# A minibinder for a Balneolales cytidylate kinase-like protein

A phenylalanine, grouped with a valine and two leucines in a hydrophobic patch flanked by arginines, is the landmark of this site on a cytidylate kinase-like family protein from Balneolales. The starting binder has 83 residues arranged in strands and loops. All structures and binding effects described here, however believable, are computed rather than measured.

Target sequence: MYSNLPQKIDRDIAAQLKSLGIGERRTQKHQFPCITISREFGCEGVPVAQSLVEKLSTEDYPWILFHRKLIQEISQKDALQSDLADIISDEKRNKLHQYIEQILSHKPINVQQYKKLGQTIRVLSTRGRSVILGAGAAILASDIPHALHIRLRAPMDFRVKRVSELLDITDSEAREKIRENDTERQEFIYEFTRKDLRDPHHYHLIIDNSKFDASMITELIYHALVLRNMLPEVK

Starting binder: DDDDYSVYIYYSKNTIQITIIDDDKIFIFIVTIDKDGKVTARDIDGKEVKPFKDIRIDDKGKVTIKDKDGNEIEVELNKEDLI

Predicted structure:
Amino acid sequence: MYSNLPQKIDRDIAAQLKSLGIGERRTQKHQFPCITISREFGCEGVPVAQSLVEKLSTEDYPWILFHRKLIQEISQKDALQSDLADIISDEKRNKLHQYIEQILSHKPINVQQYKKLGQTIRVLSTRGRSVILGAGAAILASDIPHALHIRLRAPMDFRVKRVSELLDITDSEAREKIRENDTERQEFIYEFTRKDLRDPHHYHLIIDNSKFDASMITELIYHALVLRNMLPEVK
Amino acid sequence: DDDDYSVYIYYSKNTIQITIIDDDKIFIFIVTIDKDGKVTARDIDGKEVKPFKDIRIDDKGKVTIKDKDGNEIEVELNKEDLI
Repeated sequence: MYSNLPQKIDRDIAAQLKSLGIGERRTQKHQFPCITISREFGCEGVPVAQSLVEKLSTEDYPWILFHRKLIQEISQKDALQSDLADIISDEKRNKLHQYIEQILSHKPINVQQYKKLGQTIRVLSTRGRSVILGAGAAILASDIPHALHIRLRAPMDFRVKRVSELLDITDSEAREKIRENDTERQEFIYEFTRKDLRDPHHYHLIIDNSKFDASMITELIYHALVLRNMLPEVK
Repeated sequence: DDDDYSVYIYYSKNTIQITIIDDDKIFIFIVTIDKDGKVTARDIDGKEVKPFKDIRIDDKGKVTIKDKDGNEIEVELNKEDLI
């Protein structure tokens, strides 16, 4: 039900992918972090990411949530890839490309699609003021210094209950979706990077979502940023 | 489907992120709703913008967007995207 919506919006609003770079120029005296969130299927990844965006945003420096589907769509549109390349300086761009070429040295079948996806994630991570949900971002941004990498996990019973309630399906159907989605995520990242998404060494914090609800997880992440002196003083 | 664009909506307590992508453009709006029901939209640099005539959220998270011609478009979250 999305037909004609872009034709109905005010065309005075410029395409905003390029303006991500404008924010960087305006904030050259402020360096903002990126937060990546990986999660087992059924965890509160979206609620945490949204709560972080709300908590960290200010009037002059809003934060943006990017989840896997959005990043994949950006990465697959050639016009957006051209705009994405303009967001950061040429010096930073060269470093970003070098890491992705290393990751892709095993030459997967879909190497060009993976290259575009990795470039998208790395530019967004370098810009900062972003919460990146999924897509193996902790692995793809592992060498980007001003980032915090989080993974959410929970016991199967917690995840089954949440999935069954959200999708209005039986516990048996929820277990199946959990198994299928966890496997799909692991296989996708392994094909892309040859790394195990579950390896705890990718993450700075791994949090049990059955013991910490989304509000508590948001507070933990916020204070981790404070303790690491990653947040600039802005209004 | 017959769309040339995609819409993504992320929703928290008082804030909605609306992202619209077509073949050559992305639009990202941060929409806030104050306690009086006043709706303000901002771009990613924090600049106030007015991309829609009206935006409403019901108590189930369904978002209704009224365009400048008064047409209403309903957008529901894909529940699997919440997981």

Each design makes substitutions in the best design so far and is compared with it. Only substitutions that improve on it are carried forward.

## Loop contacts and the first two strands

The predicted effect of Phe52→Leu with Leu82→Val is to weaken binding. In the binder's loops, Phe52 rests against target Ile9, while Leu82 grazes target Val46, Pro47 and Arg162. Both replacements are smaller and may supply too little hydrophobic surface, but the variant cannot be placed reliably, and neither substitution can be singled out.

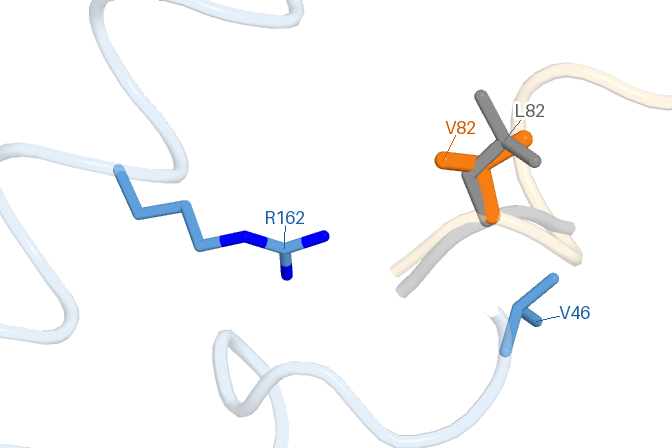
Binder Leu82→Val beside target Val46 and Arg162, with the old side chain gray, the new one orange and target residues blue. Only one of the repeated predictions is pictured each time, with dashes for its possible hydrogen bonds; the description keeps to bonds found in a majority of the models.

In binding terms, the Asp2→Asn and Gln17→Asn variant is modelled as impaired. Binder Asp2, in a loop, only brushes target Ser3, whereas Gln17, on strand 2, lies against target Ile64 and Leu65 and hydrogen-bonds to the Leu65 backbone. Asparagine is one carbon shorter and may not reach that backbone, though there is no dependable model to check.

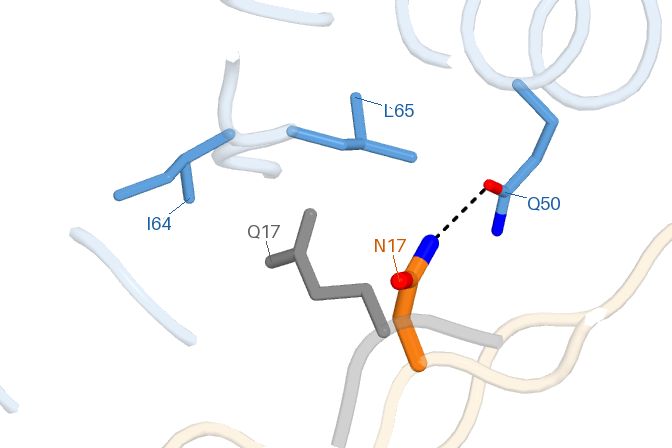
Binder Gln17→Asn with target Gln50, Ile64 and Leu65.

The Tyr8→Phe variant is expected to bind about as strongly as the best design so far. This strand 1 ring stays against target His67, Lys69 and Leu70, and its hydrogen bond to target Glu73 becomes a simple contact. The hydroxyl appears to add little, but removing it gains nothing, so tyrosine stays.

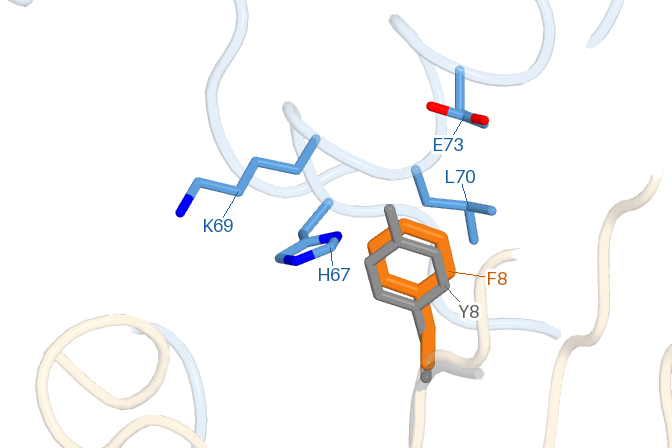
Binder Tyr8→Phe among target His67, Lys69, Leu70 and Glu73.

## The binder's C-terminal tail

Predicted binding under Ile83→Leu is improved, and the substitution is carried forward. Either side chain at the binder's last position nestles against target Phe41, Gly42, Val163, Leu166 and Leu167. Its backbone keeps a hydrogen bond to target Arg185 and loses one to Arg39, while binder Lys79 gains contact with target Leu166. Leucine branches farther from the backbone, which may suit the shape of this hydrophobic patch.

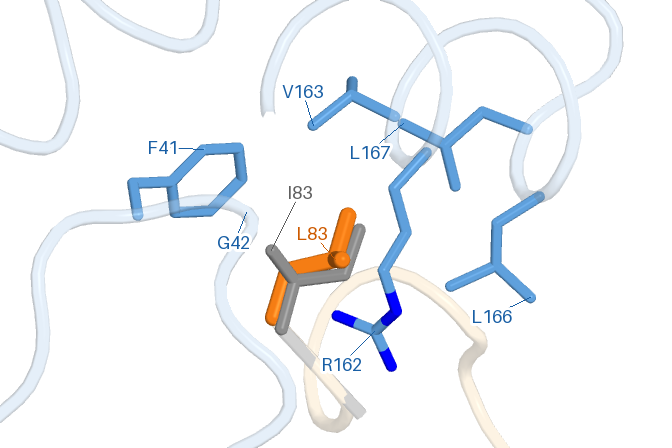
Binder Ile83→Leu with target Phe41, Gly42, Arg162, Val163, Leu166 and Leu167.

Pro51→Met with Glu80→Lys is computed to be affinity-reducing. Loop position 51 trades target Ile13 for the polar Gln16. In the tail, the charge reversal removes a salt bridge to target Lys177 and most of the contact with Leu167. The binder also moves, and its Lys68 loses a salt bridge to target Asp10. Either substitution could be responsible.

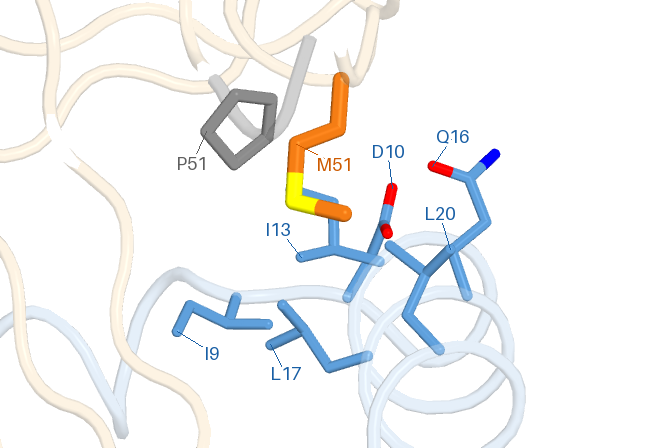
Binder Pro51→Met with target Ile9, Asp10, Ile13, Gln16, Leu17 and Leu20.

## The central strands and surrounding loops

Ile21→Val is predicted to be binding-neutral and is not kept. On strand 2, isoleucine meets target Leu70, Glu73 and Lys77, and the shorter valine retains only the last two. The salt bridge from binder Lys68 to target Asp10 also disappears, so neither lost contact seems decisive.

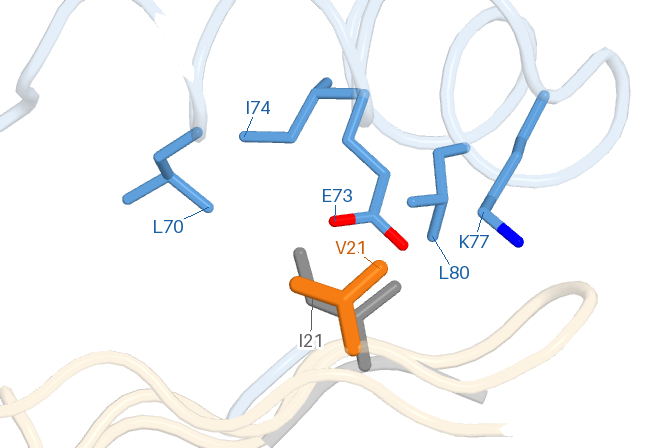
Binder Ile21→Val with target Leu70, Glu73, Ile74, Lys77 and Leu80.

What Tyr5→Gly and Val49→Met together do to predicted binding is weaken it severely. Binder Tyr5 lies along target Asn4, Leu5 and Pro6 and hydrogen-bonds to the target backbone at Tyr2 and Leu5. Binder Val49, in another loop, touches target Ile13. Glycine removes the ring and may loosen its loop, and methionine may crowd its neighbors, but no credible complex emerges to distinguish these explanations.

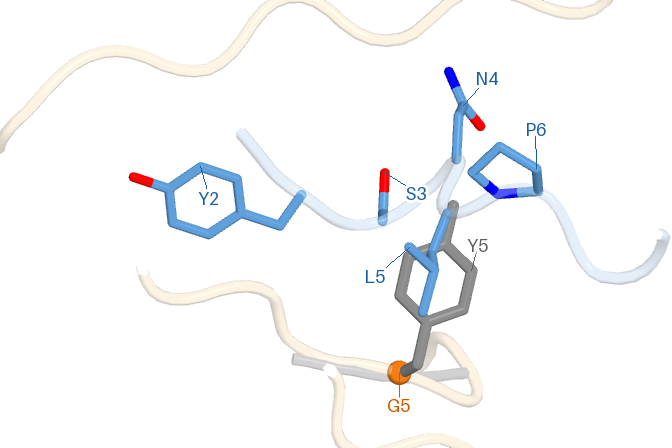
Binder Tyr5→Gly with target Tyr2, Ser3, Asn4, Leu5 and Pro6.

For binding, the Gly46→Ala variant is modelled as greatly impaired. This loop glycine only skims target Glu59, Asp60 and Pro62, and the variant has no reliable placement, so contacts do not explain the loss. The loop may need a backbone conformation that favors glycine, or lack room for a methyl group.

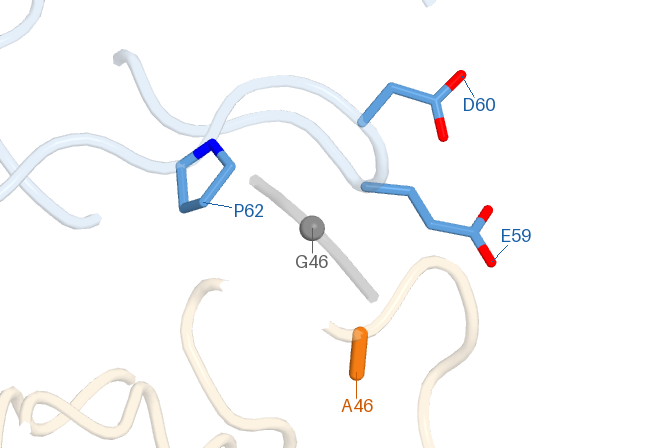
Binder Gly46→Ala, laid onto the earlier design's pose, near target Glu59, Asp60 and Pro62.

The design with Asp22→Thr and Ile30→Leu is expected to bind more strongly, and both substitutions are kept. Loop position 22 remains at the fringe of target Pro6 and Lys77. On strand 3, Ile30 hardly reaches target Pro62 and Trp63, whereas leucine settles against Pro62 and Ile64. Target His67 gains a hydrogen bond to the binder's Asp81 backbone but loses one to binder Tyr10, along with its contact to Tyr8. Binder Pro51 also leaves target Ile13. Better hydrophobic contact by Leu30 is a plausible cause, though it is not tested alone.

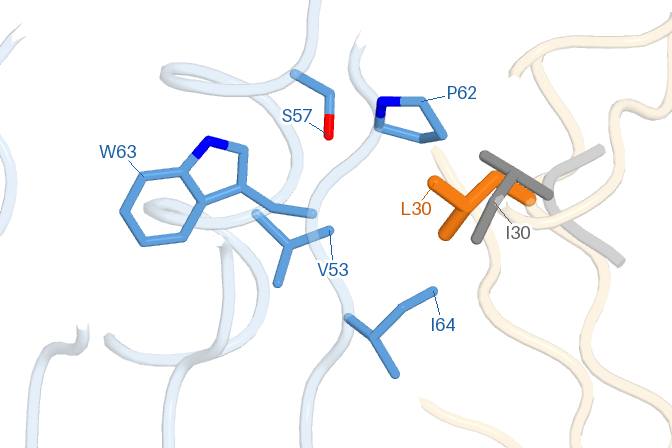
Binder Ile30→Leu with target Val53, Ser57, Pro62, Trp63 and Ile64.

Under Asp2→Glu with Gln17→Leu, computed binding is sharply impaired. Binder Asp2 has no lasting target contact here, while Gln17 still hydrogen-bonds to the backbone of target Leu65. Leucine is similar in bulk but has no amide to make that bond. This is the likelier explanation, although the variant's placement is too uncertain to confirm it.

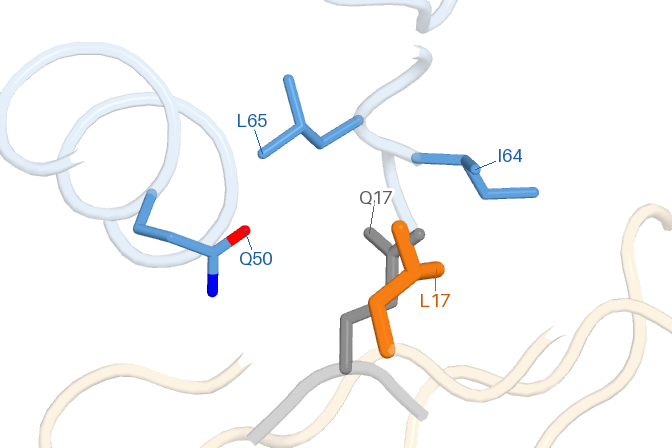
Binder Gln17→Leu with target Gln50, Ile64 and Leu65.

## The two ends of the binder

Tyr5→Lys registers as affinity-reducing in the predictions. The loop tyrosine covers target Tyr2, Leu5 and Pro6, whereas lysine makes only glancing contact with target Tyr2, Ser3 and Leu5. A flexible, charged chain seems a poor replacement for a ring on this largely nonpolar surface, even though binder Asp67 gains contact with target Ile9.

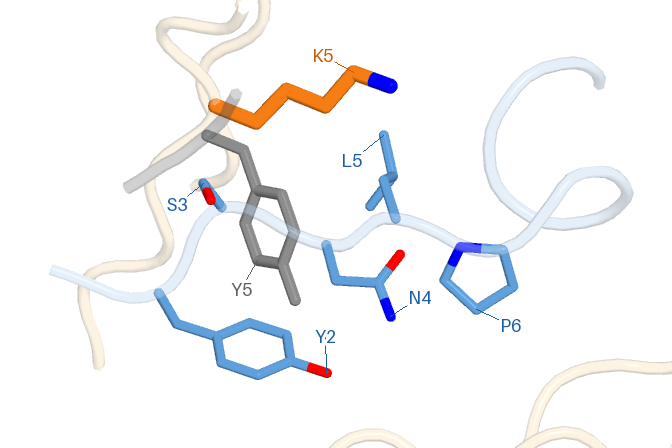
Binder Tyr5→Lys with target Tyr2, Ser3, Asn4, Leu5 and Pro6.

Lys50→Arg with Leu83→Glu is a predicted loss for binding. Loop position 50 has no persistent target partner either way. Binder Glu83 abandons the patch around target Phe41, touching target His67 and pairing with Lys69 instead. The binder repositions, its Leu82 moves onto the patch, and its Glu80 and Asp81 lose their salt bridges. A charge at position 83 probably displaces the tail, at a cost the new salt bridge does not repay.

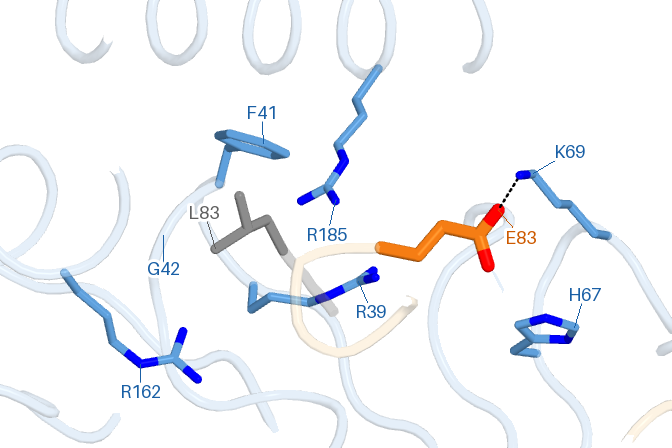
Binder Leu83→Glu with target Arg39, Phe41, Gly42, His67, Lys69, Arg162 and Arg185.

## Strands facing the target's helices

The modelled effect of Phe29→Tyr is to weaken binding. In the best design so far, this strand 3 phenylalanine has no consistent target contact, while tyrosine reaches target Leu17. That added contact does not explain the result, though placing a hydroxyl in nonpolar surroundings may be costly.

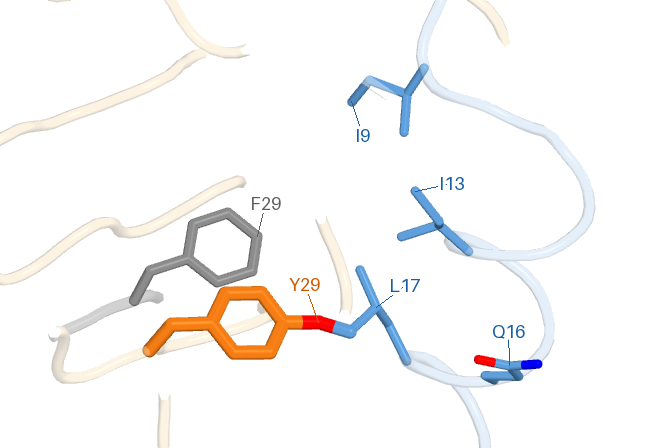
Binder Phe29→Tyr with target Ile9, Ile13, Gln16 and Leu17.

Binding-wise, the Gln17→His and Thr22→Ser variant is predicted to be heavily impaired. Histidine touches target Val53, giving up Ile64, Leu65 and the backbone hydrogen bond, while loop position 22 stays peripheral. The binder sits differently, and the backbones of its Lys13 and Asn14 lose hydrogen bonds to target Glu54. Loss of glutamine is again the suspect, and again it is not isolated.

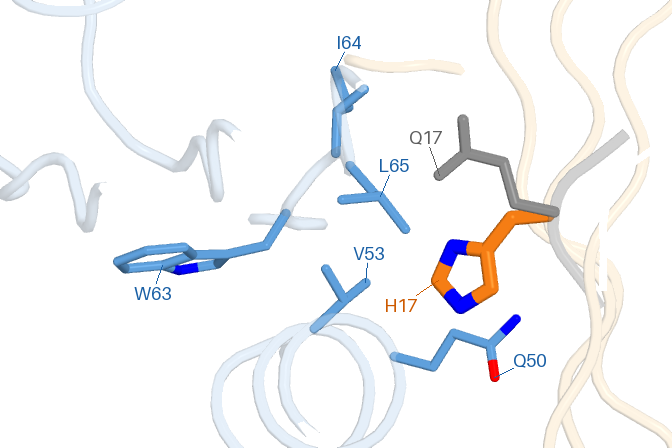
Binder Gln17→His with target Gln50, Val53, Trp63, Ile64 and Leu65.

The design with Thr15→Leu and Ile26→Leu is expected to bind more strongly, and both are carried forward. On strand 2, Leu15 keeps threonine's contact with target Glu54 and adds Val53. On strand 3, position 26 keeps target Ile74 and exchanges Leu80 for Leu17. The binder resettles, losing the hydrogen bond from its Asp81 backbone to target His67. Improved hydrophobic fit at either position could account for the gain.

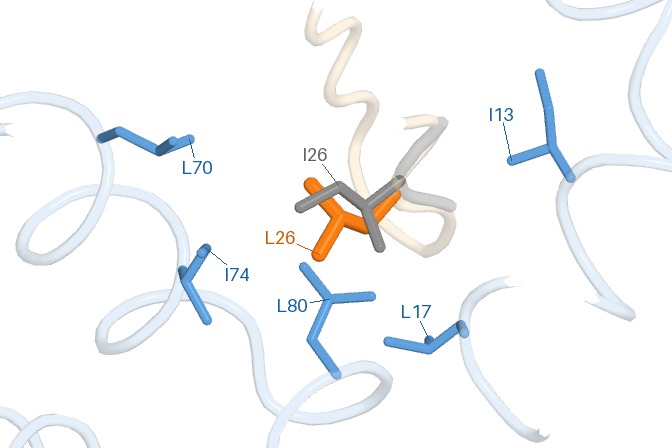
Binder Ile26→Leu with target Ile13, Leu17, Leu70, Ile74 and Leu80.

Under Ile21→Val, now in this newer background, computed binding is roughly preserved, and isoleucine stays. Valine holds target Glu73 and Lys77 but lets go of Ile74 and Leu80. As the binder adjusts, its Phe27 meets target Ala14 and its Asp81 leans on target Lys69, which may offset those losses.

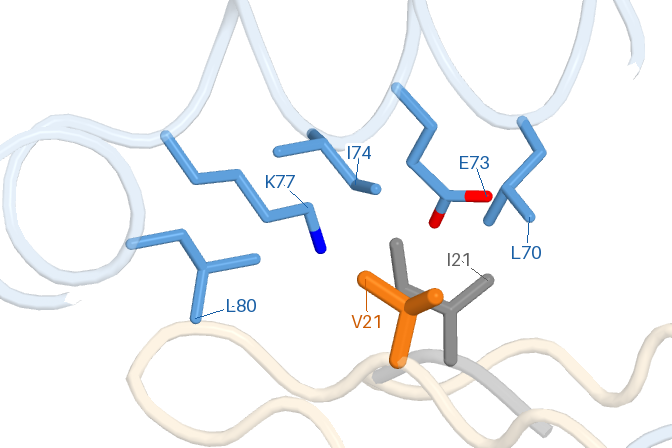
Binder Ile21→Val beside target Leu70, Glu73, Ile74, Lys77 and Leu80.

Asn71→Asp is predicted to be affinity-enhancing and is kept. The strand 7 asparagine has no stable target partner, whereas aspartate forms a salt bridge with target Lys8. Binder Asp67 now pairs with that lysine too, and binder Lys68 with target Asp12. Since the side chain hardly changes in size, charge complementarity is the likely reason.

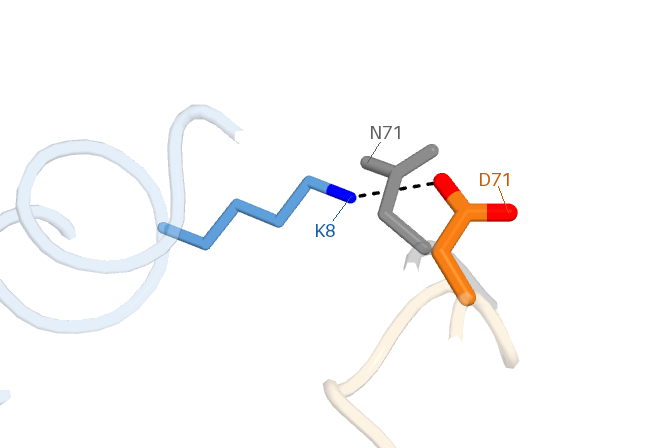
Binder Asn71→Asp with target Lys8.

## The whole interface

The best design overall combines Thr15→Leu, Asp22→Thr, Ile26→Leu, Ile30→Leu, Asn71→Asp and Ile83→Leu. Its predicted binding is far better than that of the starting binder, and its interface is modelled with confidence.

Final binder: DDDDYSVYIYYSKNLIQITIITDDKLFIFLVTIDKDGKVTARDIDGKEVKPFKDIRIDDKGKVTIKDKDGDEIEVELNKEDLL

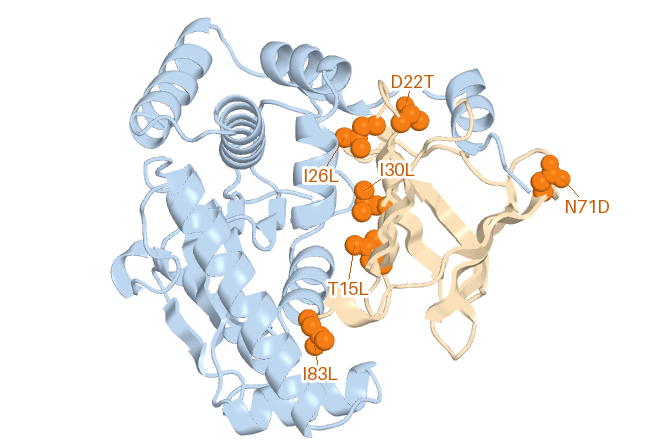
The final complex, with the target pale blue, the binder pale orange and side chains that differ from the start shown as orange spheres.

The predictions favor a binder that lays hydrophobic side chains across the site and surrounds them with matched polar groups. The clearest preferences, each from a single substitution, are leucine at binder position 83 for the target's Phe41 patch, aspartate at 71 for target Lys8, tyrosine over lysine at 5 for the target's N-terminus, glycine over alanine at 46, and phenylalanine over tyrosine at 29.

Paired substitutions give less direct support for glutamine at binder position 17, bonded to the target's Leu65 backbone, and for leucines at 15, 26 and 30, facing target Val53, Leu17 and Ile64 respectively. They also argue for keeping binder Glu80 opposite target Lys177 and for retaining the bulk of binder Phe52 and Leu82. Binder position 8 tolerates phenylalanine and position 21 tolerates valine, without benefit. The predictions discourage putting a charge at 83, reversing the charge at 80, removing the ring at 5, and above all replacing binder Gln17 or Gly46.